Researcher: The target is a MoaD/ThiS family protein from Cyanophyceae.

Target sequence: MAVKVLVPTPLQQFTKNKATVECSASNVGDLIESLEASFPGIKARLCDEEGAPRRFLNFYVNSEDIRFLDGTKTPLKDGDEVSIVPAVAGG

Starting binder sequence: SLADFLLNIQFRLGEFMEKNGLFSDETRNLLKQIFTLAAQSARIAIILGKRVGEIIKKGRVSKKEFIKFLKDLLKEFKAQYKKEHQ

Co-folded model of the target and the binder:
Amino acid sequence: MAVKVLVPTPLQQFTKNKATVECSASNVGDLIESLEASFPGIKARLCDEEGAPRRFLNFYVNSEDIRFLDGTKTPLKDGDEVSIVPAVAGG
Amino acid sequence: SLADFLLNIQFRLGEFMEKNGLFSDETRNLLKQIFTLAAQSARIAIILGKRVGEIIKKGRVSKKEFIKFLKDLLKEFKAQYKKEHQ
């Protein structure tokens, strides 16, 4: 388990009430798939029907918004921290 | 905490707005002001949660109706904030 994921409170019902989970993934897109494999139902809340991250959810890798990186293709390595934050007003 | 309370509201409202096609520069700007005020007052945050619950319960609203909802809410919150800081 290599990447630490900080789960916002409204999604913790999917992560067995855990605020932090660990996943193995090489990029943010793979991370979402790993989260779904471990916590069925969470991807439907993270992504729209086309598989893209929902526009009201911000994803941060080591505190940097992936919109300013490579989006879901943003690479991840051991020790990285990914946080998921609802923000209807945007960044 | 207040921050967690507001994150829950943002998530619920975000789902509602996406489902109803309510995201725009105008709604985004109004919401930024609304959540800025709600972050500074637990009373404003509680009222926000109630009003958001009410509009979500209606199920479907037009963008025009939603913008009016946000404008009325912002007006109410500005007045409440001013009252608290007299």

Modeller: All structures and binding effects discussed here are inferred by computation, not measured.

Researcher: The first candidate is L13E. Binder Leu13, in helix 1, only grazes target Val88. True or false: this mutation is predicted to favor binding.

Modeller: False; it is predicted to disfavor binding. Glu13 still just brushes Val88, so the contacts explain little. A charge may be unwelcome beside that nonpolar side chain. The starting design remains the baseline.

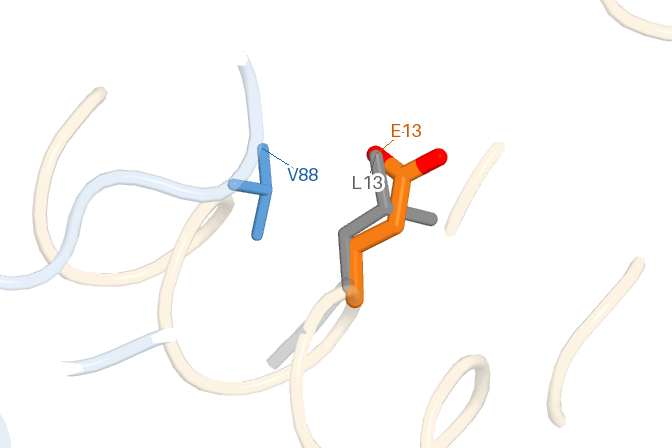
Binder mutation L13E near target Val88, with the old side chain gray, the new one orange and target residues blue. These views use one predicted model apiece and draw its polar contacts as dashes; the discussion ignores those that don't recur across predictions.

Researcher: Binder Phe35, in helix 2, rests against target Val88. Is F35V predicted to bind worse than the baseline?

Modeller: No, it is about equivalent, and Phe35 stays. The smaller valine hardly reaches Val88, which suggests that the ring's contact adds little.

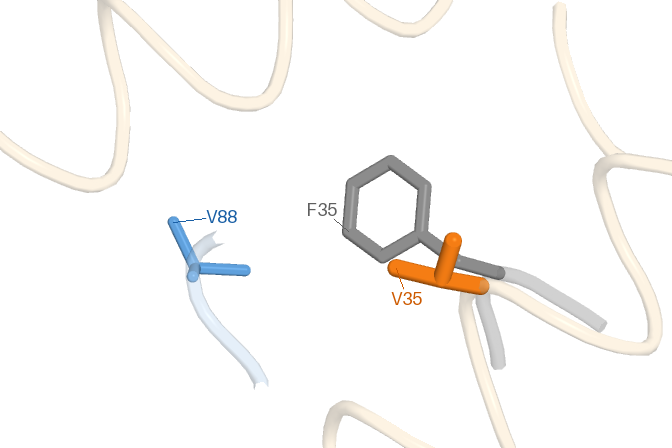
Binder mutation F35V with target Val88.

Researcher: Binder Glu18, in helix 1, lies against target Arg54 and Phe56 and forms a salt bridge with Arg54. Would E18P be a step backward?

Modeller: Yes, predicted binding worsens sharply, and it is dropped. The candidate has no reliable pose to read contacts from. Proline cannot make the salt bridge and tends to disrupt helices, and either could matter.

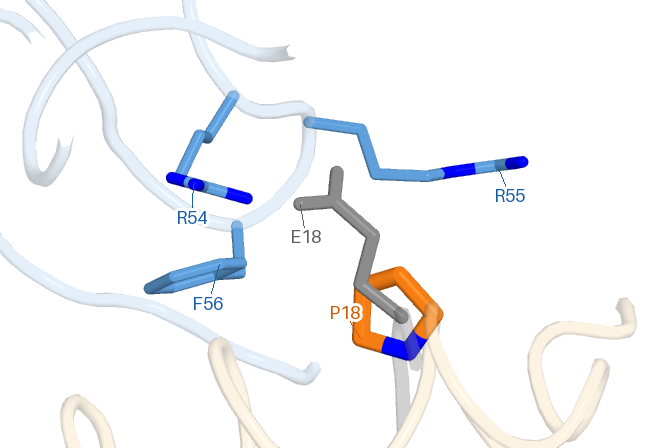
Binder mutation E18P, laid onto the earlier design's pose, with target Arg54, Arg55 and Phe56.

Researcher: Comment on whether D4T+E15A favors or disfavors binding. In binder helix 1, Asp4 skims target Thr9, while Glu15 forms a salt bridge with target Arg45 and leans on Phe56.

Modeller: It disfavors binding in the prediction, so neither mutation is kept. Thr4 settles against Thr9 and Ala15 still meets Phe56, but the salt bridge goes, as does binder Phe11's contact with Arg45. Alanine may offer too little in exchange, though the two mutations cannot be judged separately.

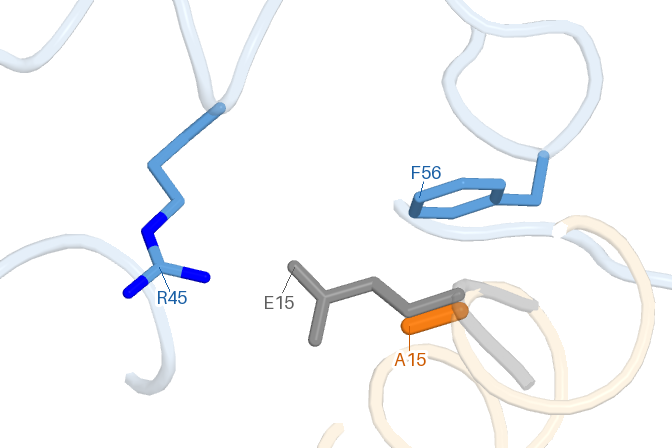
Binder mutation E15A with target Arg45 and Phe56.

Researcher: Binder Arg28, in helix 2, touches target Ala89 and sits near the like-charged target Arg55. With R28I, does the binder become less sticky?

Modeller: No, it is modelled as about equally sticky, so Arg28 stays. Isoleucine keeps the Ala89 contact and removes the pairing of positive charges. Perhaps that repulsion is already weak, screened by water.

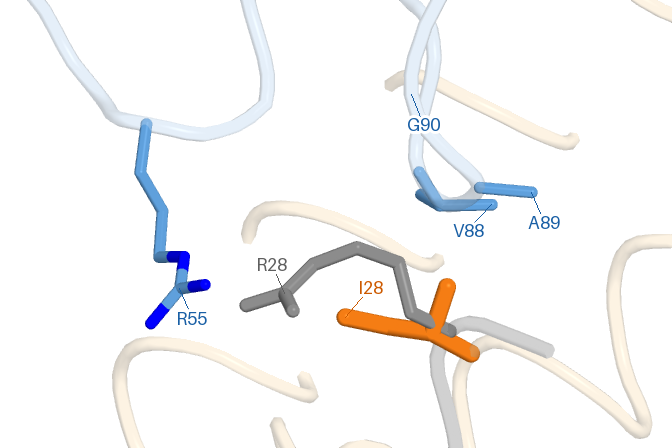
Binder mutation R28I with target Arg55, Val88, Ala89 and Gly90.

Researcher: Binder Asn8, in helix 1, sits against target Pro10. Is binding worse or better with N8T?

Modeller: Better, by prediction, and this becomes the baseline. Thr8 meets the same proline, so no new partner accounts for the gain. Threonine's methyl group may suit the nonpolar ring better than an amide does.

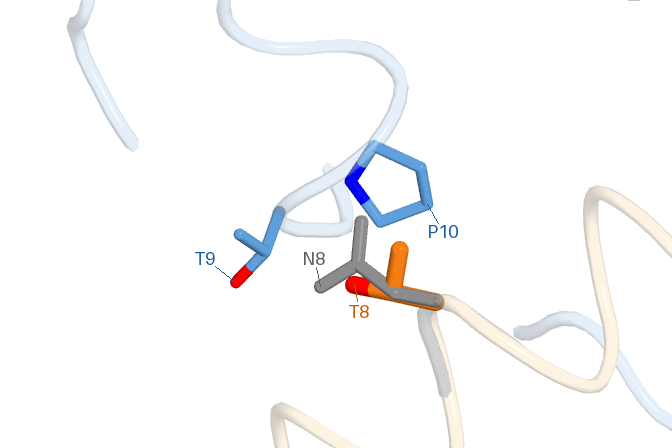
Binder mutation N8T with target Thr9 and Pro10.

Researcher: E15M replaces the binder glutamate that pairs with target Arg45 and touches Phe56. True or false: relative to the baseline, it would favor binding.

Modeller: True, according to the prediction, and it is carried forward. Met15 gives up the salt bridge but lies against target Arg54 as well as Phe56. A long, flexible, nonpolar side chain can cover an aromatic ring and an arginine's hydrocarbon stem. That seems to outweigh the ion pair, whereas the earlier alanine lacks such reach.

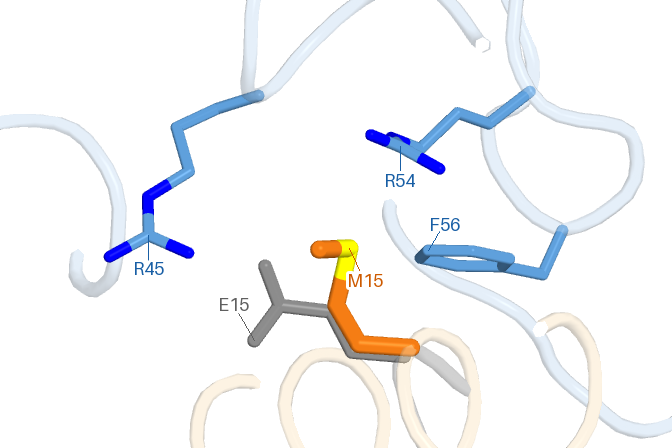
Binder mutation E15M with target Arg45, Arg54 and Phe56.

Researcher: Binder Leu31, in helix 2, nestles against target Val88. Is the L31F candidate worse at binding?

Modeller: Yes, it is predicted to be worse, and Leu31 stays. Phe31 reaches target Ala89 as well as Val88, so lost contact is not the explanation. The rigid ring may fit this space less comfortably than leucine.

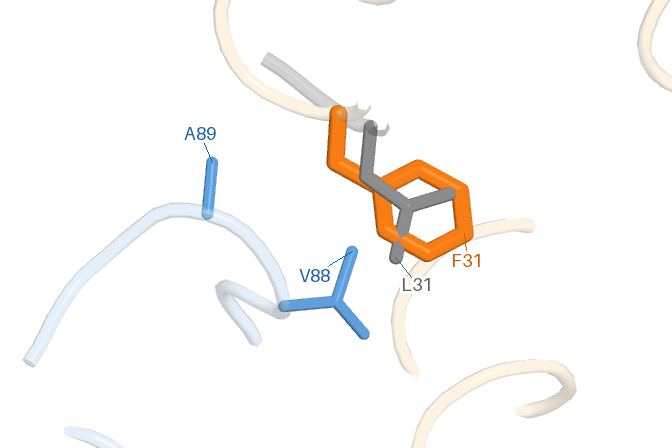
Binder mutation L31F with target Val88 and Ala89.

Researcher: Binder Gln10, in helix 1, touches target Pro86 and Val88 and hydrogen-bonds to the Val88 backbone. Would Q10L set the binder back?

Modeller: Yes, predicted binding falls a long way, and it is discarded. Leu10 contacts target Pro86, Ala87 and Val88 but cannot make the hydrogen bond. Elsewhere on the binder, Leu7 gains contact with Pro86, Met17 loses Val88, and Arg28 is no longer near target Arg55. The backbone bond probably holds this target loop in position.

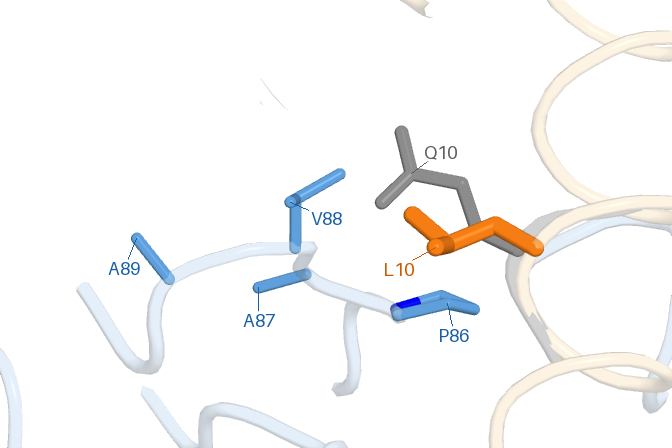
Binder mutation Q10L with target Pro86, Ala87, Val88 and Ala89.

Researcher: Q10F puts a ring in place of that same glutamine. Does it favor or disfavor binding?

Modeller: It strongly disfavors predicted binding, and Gln10 stays. The pose is too uncertain to describe. Like leucine, phenylalanine has no side-chain hydrogen-bonding group, which supports the inference that this position needs one.

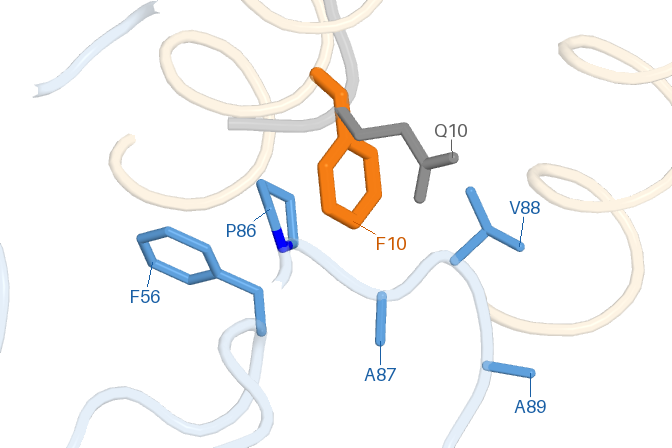
Binder mutation Q10F with target Phe56, Pro86, Ala87, Val88 and Ala89.

Researcher: E18W+L31A replaces binder Glu18, which meets target Arg54 and Phe56, and binder Leu31, which meets Val88. Does the binder become less sticky?

Modeller: Yes, far less sticky in the prediction, and both are dropped. Trp18 leaves Arg54 and Phe56 for target Asp48 and Arg55, and hydrogen-bonds to target Glu49. Ala31 scarcely reaches Val88. Binder Lys32 gains contact with target Ala89, while binder Gln10 stops packing against Val88. Losing the salt bridge is a plausible cause, shared with E18P, but the smaller residue at 31 could also contribute.

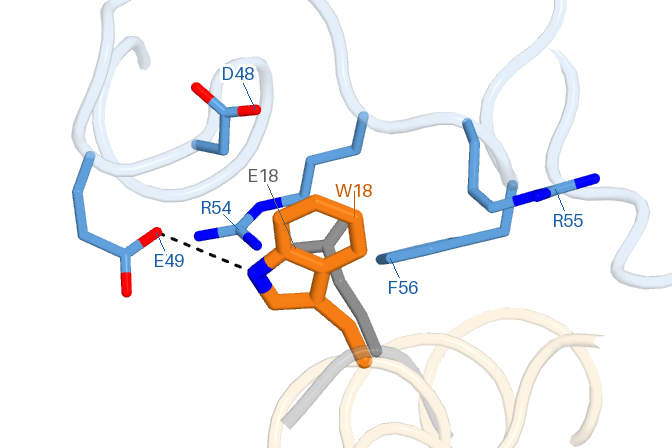
Binder mutation E18W with target Asp48, Glu49, Arg54, Arg55 and Phe56.

Researcher: Binder Phe11, in helix 1, sits among target Pro10, Leu11, Arg45, Phe56, Leu57 and Pro86. Binder Met15 covers Arg54 and Phe56. Is binding worse or better with F11Y+M15E?

Modeller: Worse, as modelled, so the baseline stands. Tyr11 keeps most of the ring's contacts but trades packing on Arg45 for a hydrogen bond to its backbone. Glu15 regains the Arg45 salt bridge and loses Arg54. Undoing the favorable E15M could explain the decline by itself, so tyrosine's own effect is unclear.

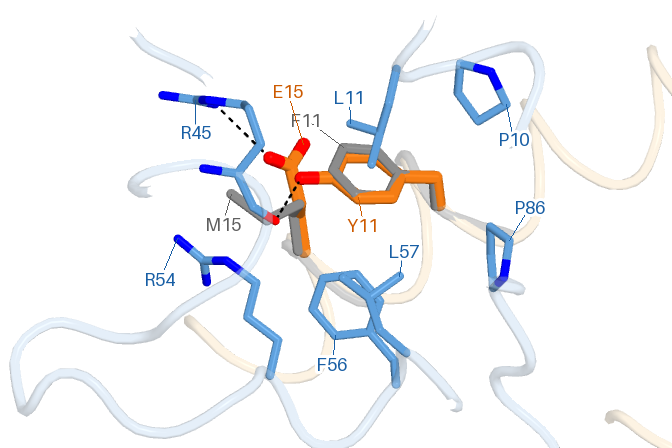
Binder mutations F11Y+M15E with target Pro10, Leu11, Arg45, Arg54, Phe56, Leu57 and Pro86.

Researcher: F11I changes only that phenylalanine, with the same target neighbors. True or false: it would favor binding.

Modeller: False; it is predicted to disfavor binding heavily, and Phe11 stays. Ile11 retains target Pro10, Leu11 and Pro86 but loses Arg45, Phe56 and Leu57. Binder Leu7 closes in on Pro10 and Pro86, and binder Met17 loses target Val88. Isoleucine is hydrophobic but seems too short to span this pocket as a ring does.

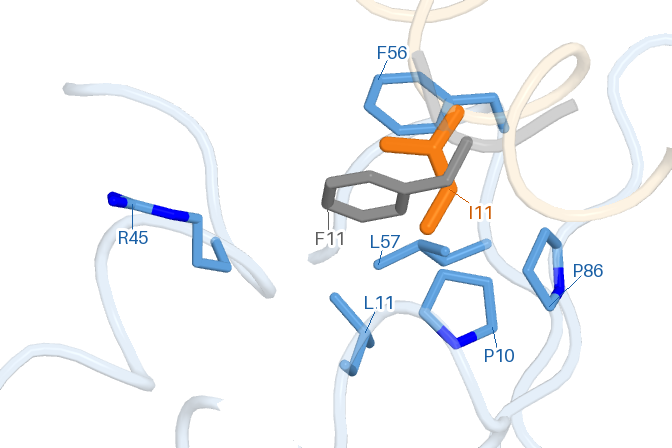
Binder mutation F11I with target Pro10, Leu11, Arg45, Phe56, Leu57 and Pro86.

Researcher: Binder Lys32, in helix 2, brushes target Ala89, and binder Leu70, in helix 4, has no lasting target contact. Is K32R+L70A worse at binding than the baseline?

Modeller: No, it is predicted to be better, and both mutations are kept. Arg32 rests against Ala89, while Ala70 makes no consistent contact. Binder Leu13 now packs against target Val88, and binder Gln10 ceases to. Arginine's broad tip may engage the loop better than lysine's, but Ala70 could act through the binder's fold, so neither earns sole credit.

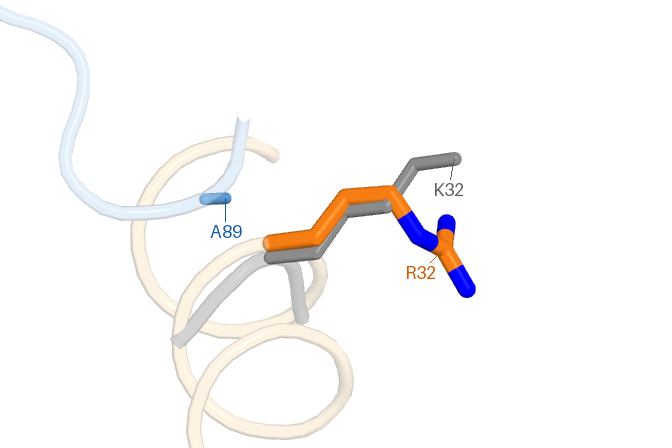
Binder mutation K32R with target Ala89.

Researcher: Binder Leu7, in helix 1, lightly touches target Pro10, Val85 and Pro86. Would L7S be a step backward?

Modeller: No, it is a predicted step forward and becomes the baseline. Ser7 only skims target Pro8, Thr9, Pro10 and Pro86, and binder Glu18 comes near the like-charged target Asp48. Those contacts do not explain the gain. Possibly a small side chain lets the helix seat more easily.

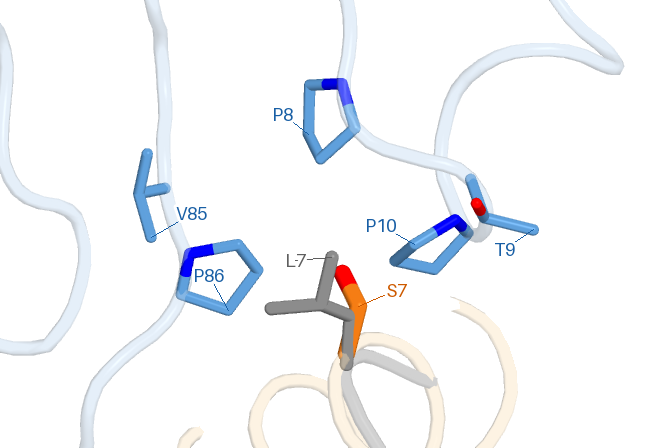
Binder mutation L7S with target Pro8, Thr9, Pro10, Val85 and Pro86.

Researcher: Binder Leu13 now lies against target Val88. Does L13A favor or disfavor binding?

Modeller: It does neither in the prediction, and Leu13 stays. Ala13 hardly reaches Val88, so that packing appears dispensable. This suggests that the earlier glutamate's cost comes from its charge rather than from losing leucine, although the baselines differ.

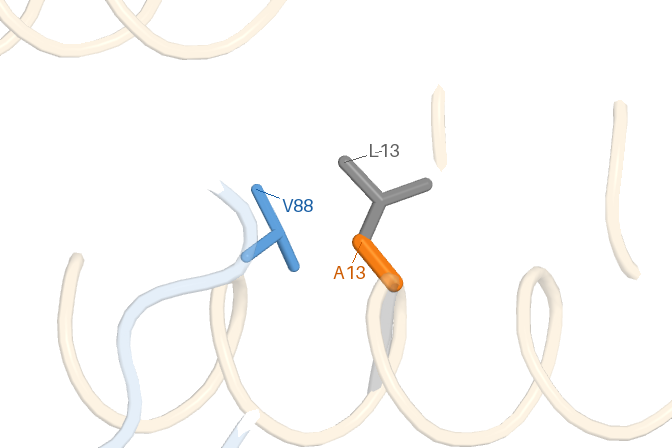
Binder mutation L13A with target Val88.

Researcher: Which design is best overall?

Modeller: The one carrying L7S+N8T+E15M+K32R+L70A. It is predicted to bind far better than the start, with a confidently modelled interface.

Final binder sequence: SLADFLSTIQFRLGMFMEKNGLFSDETRNLLRQIFTLAAQSARIAIILGKRVGEIIKKGRVSKKEFIKFAKDLLKEFKAQYKKEHQ

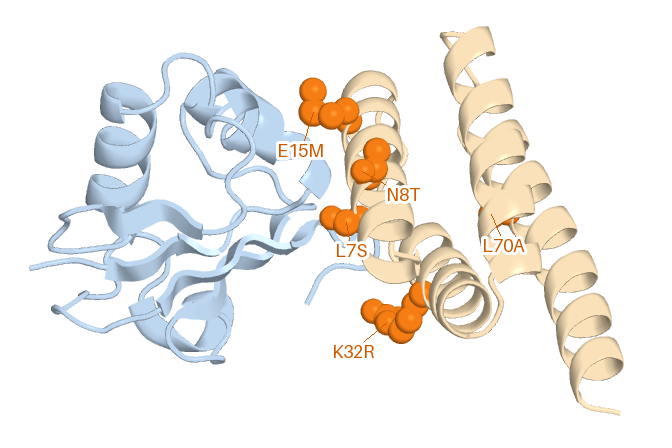
The whole final complex, with the target pale blue, the binder pale orange and side chains that differ from the start as orange spheres.

Researcher: What does this target want from a binder?

Modeller: The predictions favor an interface built on binder helix 1. Phenylalanine at 11 spans the pocket between target Pro10, Phe56, Leu57 and Pro86, and glutamine at 10 hydrogen-bonds to the Val88 backbone. Methionine at 15 covers target Arg54 and Phe56, and glutamate at 18 pairs with Arg54. Near target Pro10, serine at binder position 7 and threonine at 8 are preferred.

Binder helix 2 holds the target's Val88 and Ala89, with leucine at 31 and with arginines at 28 and 32 that hydrogen-bond to the Ala89 backbone in the final model. Arg28 appears replaceable, and Arg32 is supported only together with Ala70. Positions 13 and 35 tolerate smaller nonpolar residues.

On the binder, the predictions argue against nonpolar replacements at 10, a shorter aliphatic side chain at 11, a negative charge at 13, proline at 18 and phenylalanine at 31. They also caution against the tryptophan at 18 paired with alanine at 31: reaching new target residues does not make up for losing well-matched contacts.